# Interface replacements in a minibinder against a DUF4926 domain-containing protein

The starting design is a helical minibinder of 83 residues that lies across several strands and adjoining loops of its target, a bacterial DUF4926 domain-containing protein. Nothing here is measured: all structures and effects on binding are a model's predictions.

Target sequence: MKELDLVVLERDIDEYGLKRGDIGTIVHCYGDSRTLEVEFSTVDGQTITVLTMTDADIRPLKPSEIFHARELTLPQAIEGR

Starting design: SMEEIKEKAKRIIIEKLDEAIKEFPDEEIPELARELKENVNKVGSVGIGAQAIRLIELARDGIIPIEELKEELRKKVEILKNN

Structure prediction before any mutation:
């Protein structure tokens, strides 16, 4: 996995209203470690959060997968307004 | 810093959009890529730009047809222009 790859969340993150299956973007890979910074954002380009994650939390988006829209059900963390 | 990390990611997105402008024949895709490039710097996230680059790469590899790439890029440009 490398910077700007799309990834799929493998677990819920209730703090931010994120669910398994949500798509994130890798914004940084730390050296040879398995630690990544992953951005989750709305379709209009606002950052929900950037999380420090490992390959236990995410998987690569597959070529056969399509983009799907999900509405946030707990919209509490609107950062940087 | 996260600001530096995101600025690097945006520069990579812009570089890949510039490649797309040169690669596709003089049709709608270069225009859509130019519009995306102009708007990538205005938003705080990199996700929509990364999604556009993935779609371009899929079309380049023959995995999706050019008409599907155009449709998806039009959607992304419309979202960005309305913000």
């Amino acid at each position: 996995m490398k910077e700007l790859d799309l990834v799929v969340l493998e677990r819920d993150i209730d703090e931010y209203g994120l669910k398994r299956g949500d798509i994130g973007t890798i914004v940084h890979c730390y050296g040879d470690s398995r630690t990544l910074e992953v951005e989750f954002s709305t379709v209009d380009g606002q950052t929900i959060t950037v999380l420090t994650m490992t390959d236990a939390d995410i998987r690569p988006l597959k070529p056969s997968e399509i983009f799907h829209a999900r509405e946030l059900t707990l919209p509490q963390a609107i950062e940087g307004r | 810093s996260m600001e530096e990390i995101k600025e690097k990611a945006k520069r990579i997105i812009i570089e890949k959009l510039d490649e797309a402008i040169k690669e596709f024949p003089d049709e709608e895709i270069p225009e859509l890529a130019r519009e995306l490039k102009e708007n990538v710097n205005k938003v705080g996230s990199v996700g929509i730009g990364a999604q556009a680059i993935r779609l371009i790469e899929l079309a380049r590899d023959g995995i999706i047809p050019i008409e599907e790439l155009k449709e998806e890029l039009r959607k992304k440009v419309e979202i960005l222009k309305n913000n």

Binder helix 1 rests against target Leu4, Val27, His28 and Val50, and its Lys6 and Lys8 form salt bridges with target Glu39 and Glu3, respectively. Binder Ser45, in the loop before helix 3, pairs with the backbone of target Gly45. Helix 3 begins at target Glu39 and runs past target Leu6, Leu61 and Phe67, while the binder's C-terminal end meets target Asp44.

Each candidate is made from, and compared with, the best design so far, called the reference. Target residues are labelled as such, and all others belong to the binder.

## Helix 1 and the entrance to helix 3

The first candidate, I12W, replaces an isoleucine that lies against target Leu4. This form is predicted to perform worse than the reference and is dropped. Trp12 still touches target Leu4, but the salt bridge from Lys8 to target Glu3 disappears, so the large ring may disturb its surroundings without adding useful packing.

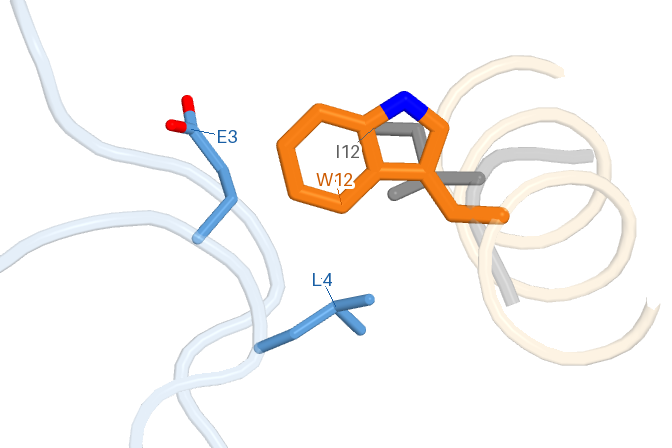
I12W beside target Glu3 and Leu4, with the old side chain in gray, the new one in orange and target residues in blue. These views use one predicted model apiece and draw its polar contacts as dashes; the description keeps to bonds found in a majority of the models.

G44E changes a loop glycine that only grazes target Glu39, Gly45 and Thr47. The calculation suggests better binding, and this candidate becomes the reference. Glu44 rests against target Thr47, although Asn83 loses its packing against target Asp44. The gain may come from added contact or from a less flexible loop.

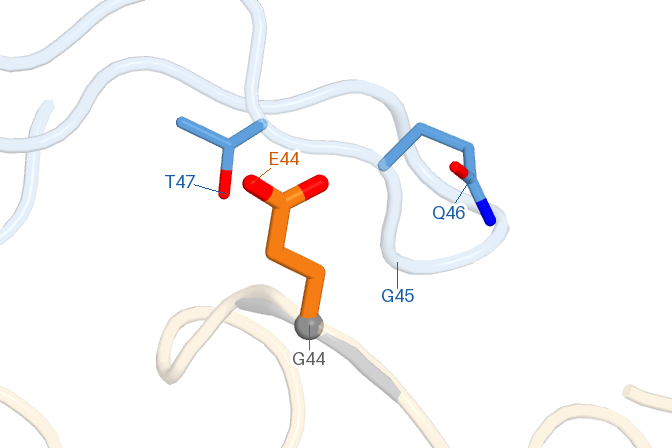
G44E with target Gly45, Gln46 and Thr47.

S45H replaces the serine that sits against target Gly45 and hydrogen bonds to its backbone through both main chain and side chain. The predicted affinity is severely compromised, and Ser45 stays. The complex cannot be modelled reliably, so the new contacts are unknown. A histidine ring may be too large for this close approach of two backbones.

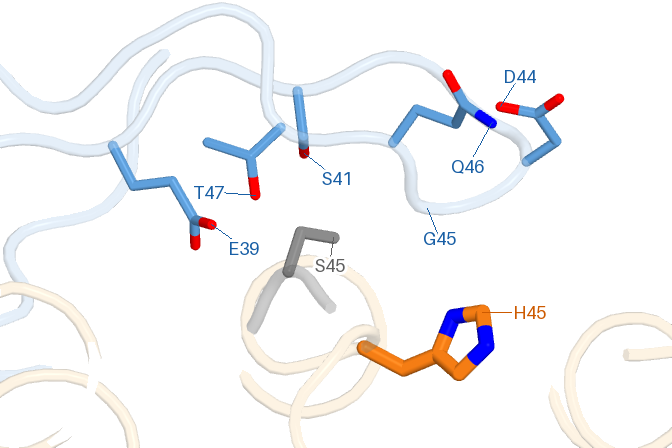
S45H among target Glu39, Ser41 and the loop from Asp44 to Thr47.

G47S alters a glycine near the start of helix 3 whose backbone hydrogen bonds to target Glu39. In the modelled complex, the variant binds more favorably than the reference, and G47S is carried forward with G44E. Ser47 bonds to target Ser41 instead, Ala50 gains contact with target Leu4, and the Lys8 salt bridge is lost. The small hydroxyl group probably suits this polar spot because it finds a partner without crowding it.

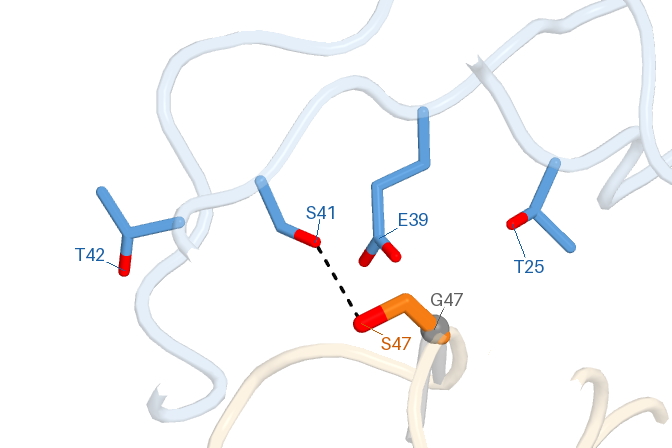
G47S with target Thr25, Glu39, Ser41 and Thr42.

E44P exchanges the glutamate lying against target Thr47 for proline. With it installed, the design is expected to be an equivalent binder, so the reference keeps Glu44. Pro44 touches target Gln46, and the Lys8 salt bridge returns. The tie suggests that the advantage over glycine does not require a negative charge.

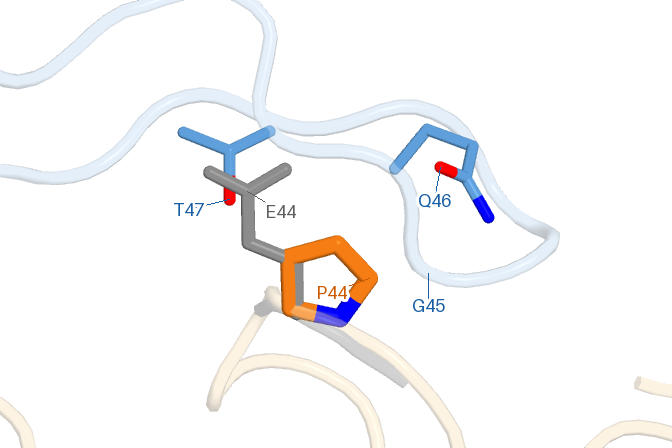
E44P with target Gly45, Gln46 and Thr47.

## The flanking helices and the central polar patch

I13M and N83Y together replace an isoleucine touching target Leu4 and the terminal asparagine, which hydrogen bonds to the backbone of target Asp44. This form performs worse than the reference in the prediction, and neither replacement is kept. Met13 still meets target Leu4, while Tyr83 leans on target Asp44 without the hydrogen bond. Ile12 and Val46 gain contacts with target Glu3 and Leu4, respectively, and Met2 leaves target Glu37. The lost bond may matter, but the two replacements cannot be judged separately.

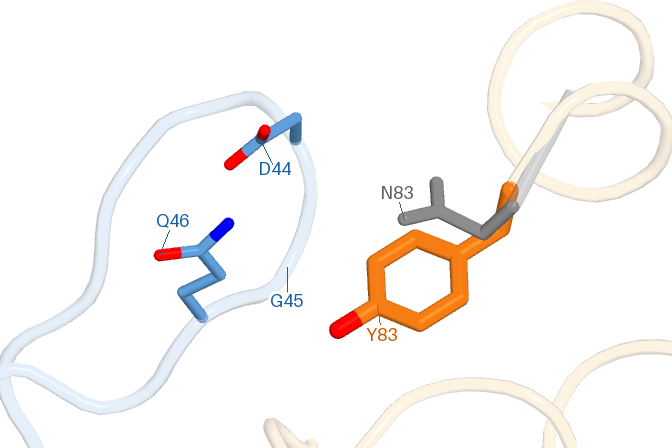
N83Y beside target Asp44, Gly45 and Gln46.

K6R replaces the lysine that forms a salt bridge with target Glu39 and a hydrogen bond with target Thr47. Modelling suggests poorer binding, so the reference stands. Arg6 retains the salt bridge but not the hydrogen bond, perhaps because its broad, flat charged group cannot serve both partners.

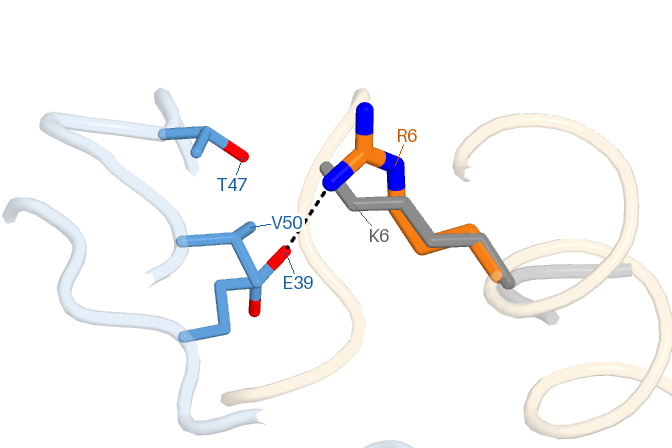
K6R with target Glu39, Thr47 and Val50.

The next candidate combines V46Y and R54D. Val46 touches target Thr25 and bonds through its backbone to target Glu39, while Arg54 lies along target Leu6 and Leu61 and bonds to the backbone of target Lys62. The computed affinity falls sharply, and the pair is discarded. No dependable structure emerges. Crowding by tyrosine and a carboxylate beside the target's leucines are both plausible causes.

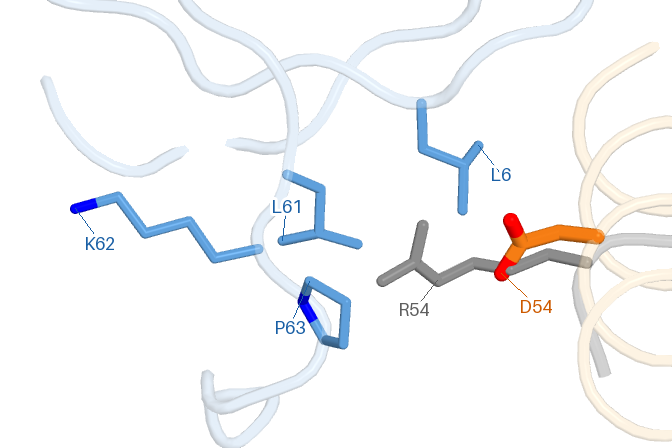
R54D with target Leu6, Leu61, Lys62 and Pro63.

S45R and I48W replace the serine paired with target Gly45 and an isoleucine that just brushes target Val43, Asp44 and Gly45. In the model, this variant binds far less favorably than the reference and is rejected. Its placement on the target is uncertain. Like S45H, it fits a shortage of room at position 45, although Trp48 could also be responsible.

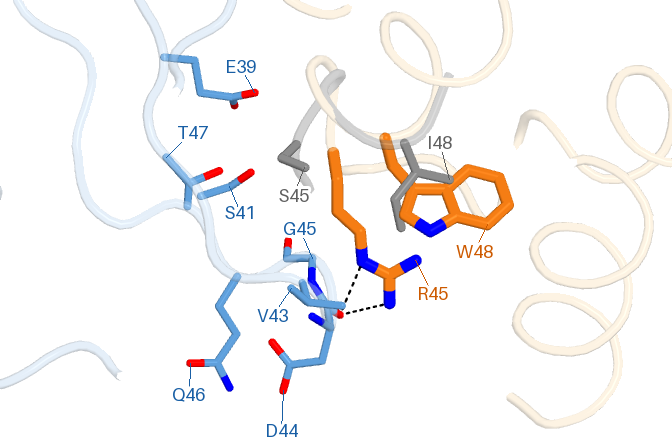
S45R and I48W with target Glu39, Ser41 and the loop from Val43 to Thr47.

I12W is tested again, now alongside Glu44 and Ser47, where Ile12 still touches target Leu4. The resulting binder is predicted to be equivalent to the reference, which retains Ile12. Trp12 shifts to target Glu3, and Lys16 takes up contact with target Leu4. This reference has no Lys8 salt bridge to lose, which may explain why the replacement costs less than before.

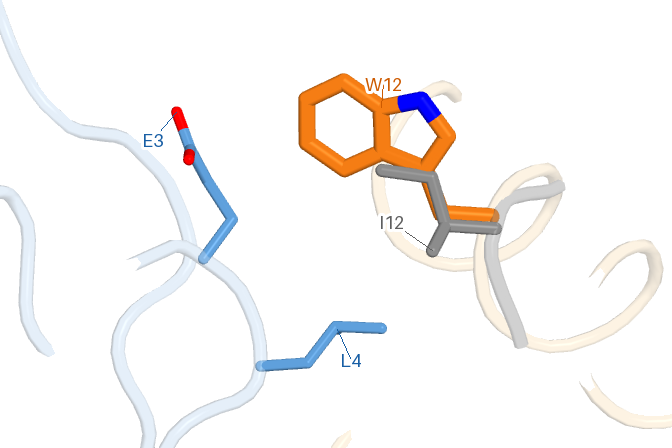
I12W beside target Glu3 and Leu4.

## Helices 1 and 3 along the target's hydrophobic surface

R54V shortens the side chain that spans target Leu6 and Leu61 and bonds to the backbone of target Lys62. Its predicted performance is worse than that of the reference, and it is set aside. Val54 reaches only target Leu6. Ser47 gains hydrogen bonds to target Thr25 and Glu39, while Val46 leaves target Thr25. Hydrophobic character without reach appears insufficient at position 54.

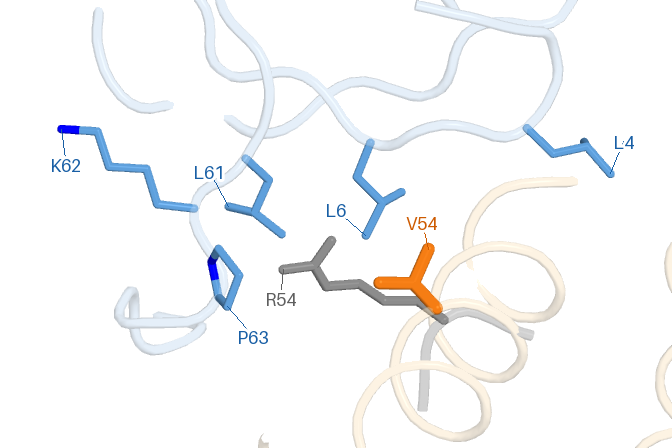
R54V with target Leu4, Leu6, Leu61, Lys62 and Pro63.

Q51N removes one methylene from a glutamine that rests on target Leu6. The calculation points to poorer binding, and Gln51 stays. Asn51 touches target Phe67 instead, and the Lys8 salt bridge re-forms. The longer side chain is probably needed to cover target Leu6.

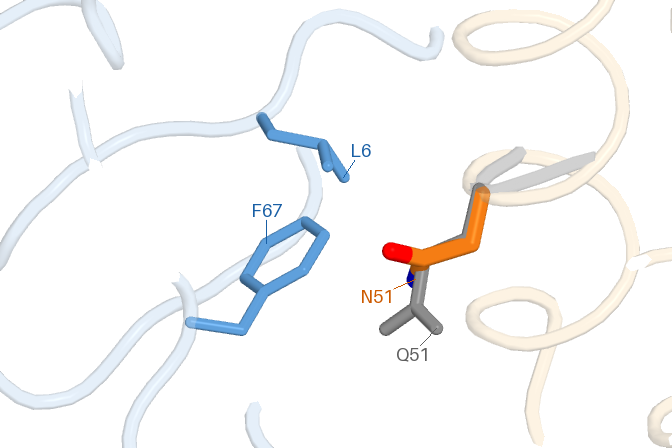
Q51N with target Leu6 and Phe67.

E44K and R54S replace the glutamate against target Thr47 and the arginine contacting target Leu6, Leu61 and Lys62. Together they give a greatly reduced predicted affinity and are not retained. Both new side chains make only marginal contact, and Val46 and Ser47 rearrange as they do with R54V. That parallel suggests that shortening residue 54 contributes, but the charge reversal at 44 is not tested alone.

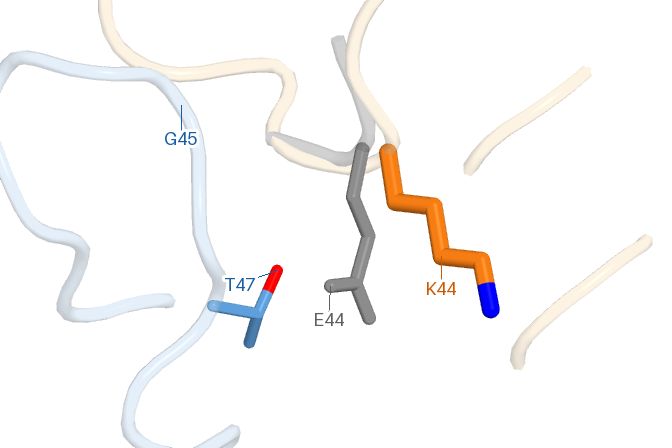
E44K with target Gly45 and Thr47.

I13F puts an aromatic ring in place of an isoleucine touching target Leu4. In the computed complex, the variant binds less favorably than the reference and is dropped. Phe13 scarcely reaches target Leu4, Met2 and Val46 lose contacts, and Lys16 approaches the like-charged target Lys2. Despite new contacts from Ala9 and Ile12, the ring seems to seat helix 1 less well.

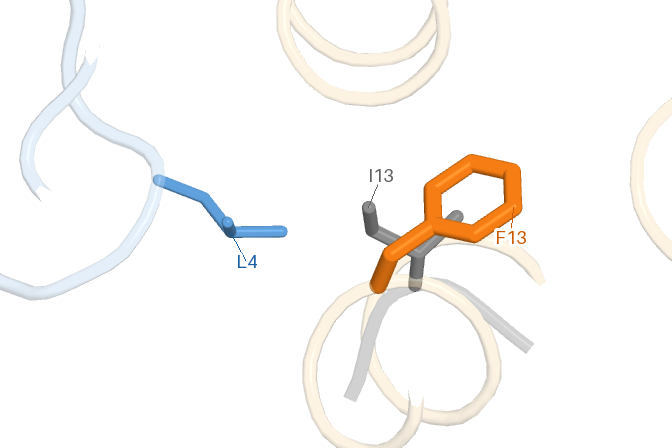
I13F beside target Leu4.

K6Y and R54W replace the lysine bonded to target Glu39 and Thr47 and the arginine along target Leu6, Leu61 and Lys62. With both installed, the design is expected to be a superior binder, and it becomes the reference. Tyr6 lies against target Val27, Glu39 and Val50 and hydrogen bonds to that glutamate. Trp54 covers target Leu6, Leu61, Lys62, Pro63 and Phe67. Val46 gains target Leu4, whereas Glu44 leaves target Thr47 and Ser45 loses its backbone pairing with target Gly45. Both rings plausibly bury more nonpolar surface, though neither can be credited alone.

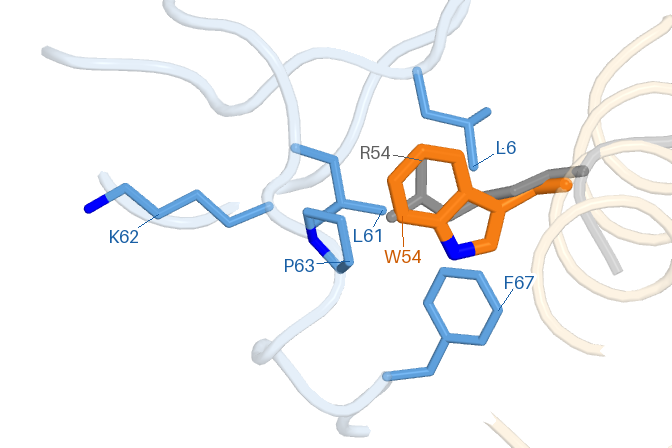
R54W with target Leu6, Leu61, Lys62, Pro63 and Phe67.

L58Y enlarges a helix 3 leucine that touches target Pro63. This form is predicted to perform far worse than the reference, so Leu58 stays. Tyr58 keeps the contact with target Pro63, but Trp54 loses it, and the Lys8 salt bridge returns. The two rings may compete for space, although these modest changes do not fully explain so large a loss.

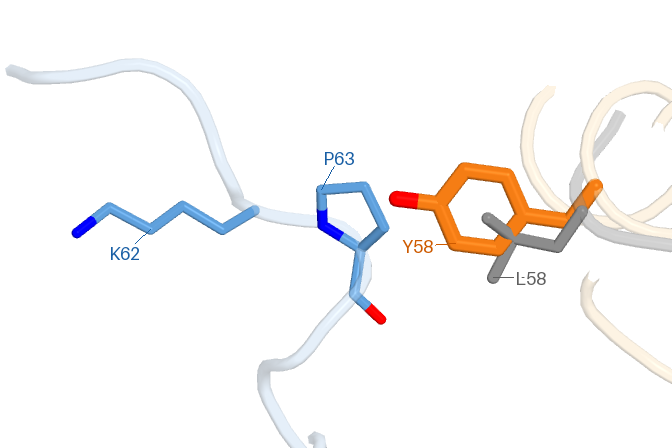
L58Y beside target Lys62 and Pro63.

Y6R replaces the tyrosine that covers target Val27 and Val50 and bonds to target Glu39. Modelling indicates poorer binding, and Tyr6 is retained. Arg6 makes only a salt bridge with target Glu39. The loop regains its earlier contacts with target Gly45 and Thr47, while Ser45 gives up hydrogen bonds to target Glu39 and Ser41 and Val46 leaves target Leu4. Tyrosine's packing probably explains its advantage over arginine, but this comparison does not rank it against lysine.

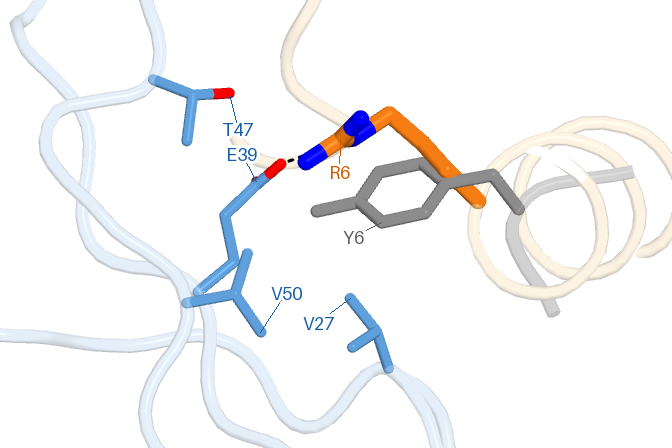
Y6R with target Val27, Glu39, Thr47 and Val50.

A50E replaces an alanine that faces target Leu4. The predicted affinity is heavily compromised, and the reference is unchanged. Glu50 contacts target Leu4, Leu6 and Thr25, Val46 loses target Leu4, and the Lys8 salt bridge reappears. Burying a charge on this largely nonpolar surface probably costs much more than the added contacts return.

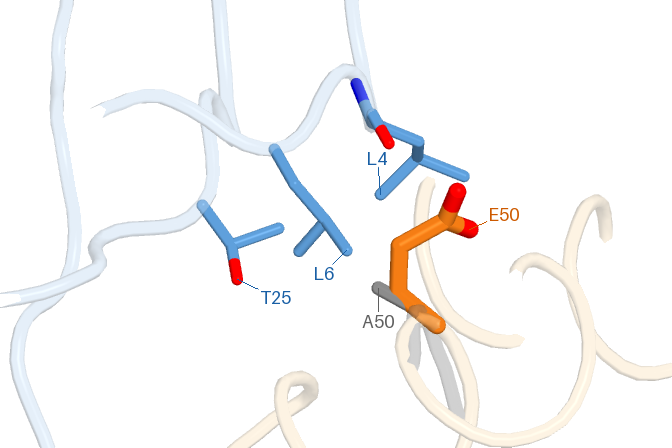
A50E with target Leu4, Leu6 and Thr25.

## The interface as a whole

The best design carries K6Y, G44E, G47S and R54W. It is predicted to bind far better than the starting design, and its interface is modelled with confidence.

Final design: SMEEIYEKAKRIIIEKLDEAIKEFPDEEIPELARELKENVNKVESVSIGAQAIWLIELARDGIIPIEELKEELRKKVEILKNN

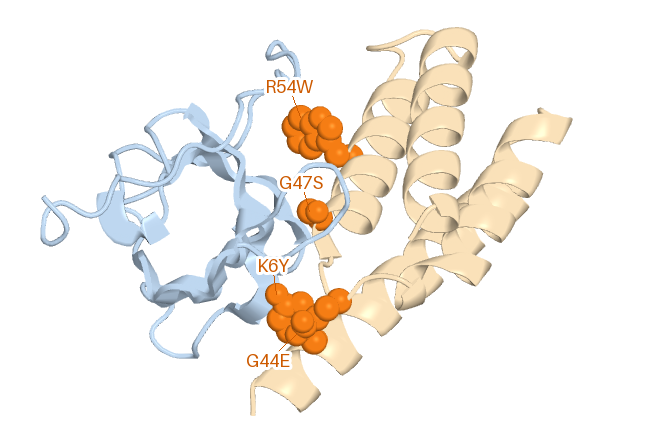
The final complex, with the target in pale blue, the binder in pale orange and the side chains that differ from the start as orange spheres.

The predictions favor a binder with small polar residues at the center of the interface and aromatic residues on either side. At the center, Ser45 and Ser47 hydrogen bond to target Glu39 and Ser41, and glutamate or proline serves better than glycine at position 44. The aromatics are favored as a pair: Tyr6 covers target Val27 and Val50 while bonding to target Glu39, and Trp54 spans the patch formed by target Leu6, Leu61, Pro63 and Phe67. Around them, the predictions favor keeping Ile12, Ile13 and a small Ala50 against target Leu4, the full length of Gln51 against target Leu6, and Leu58 against target Pro63.

They disfavor bulk at position 45, a short side chain at 51 or 54, arginine at 6, glutamate at 50 and the aromatic rings tested at 13 and 58, while tryptophan at 12 offers no gain. On this target, a larger side chain appears to improve predicted binding where it matches the chemistry of the surface it covers and has room to sit there.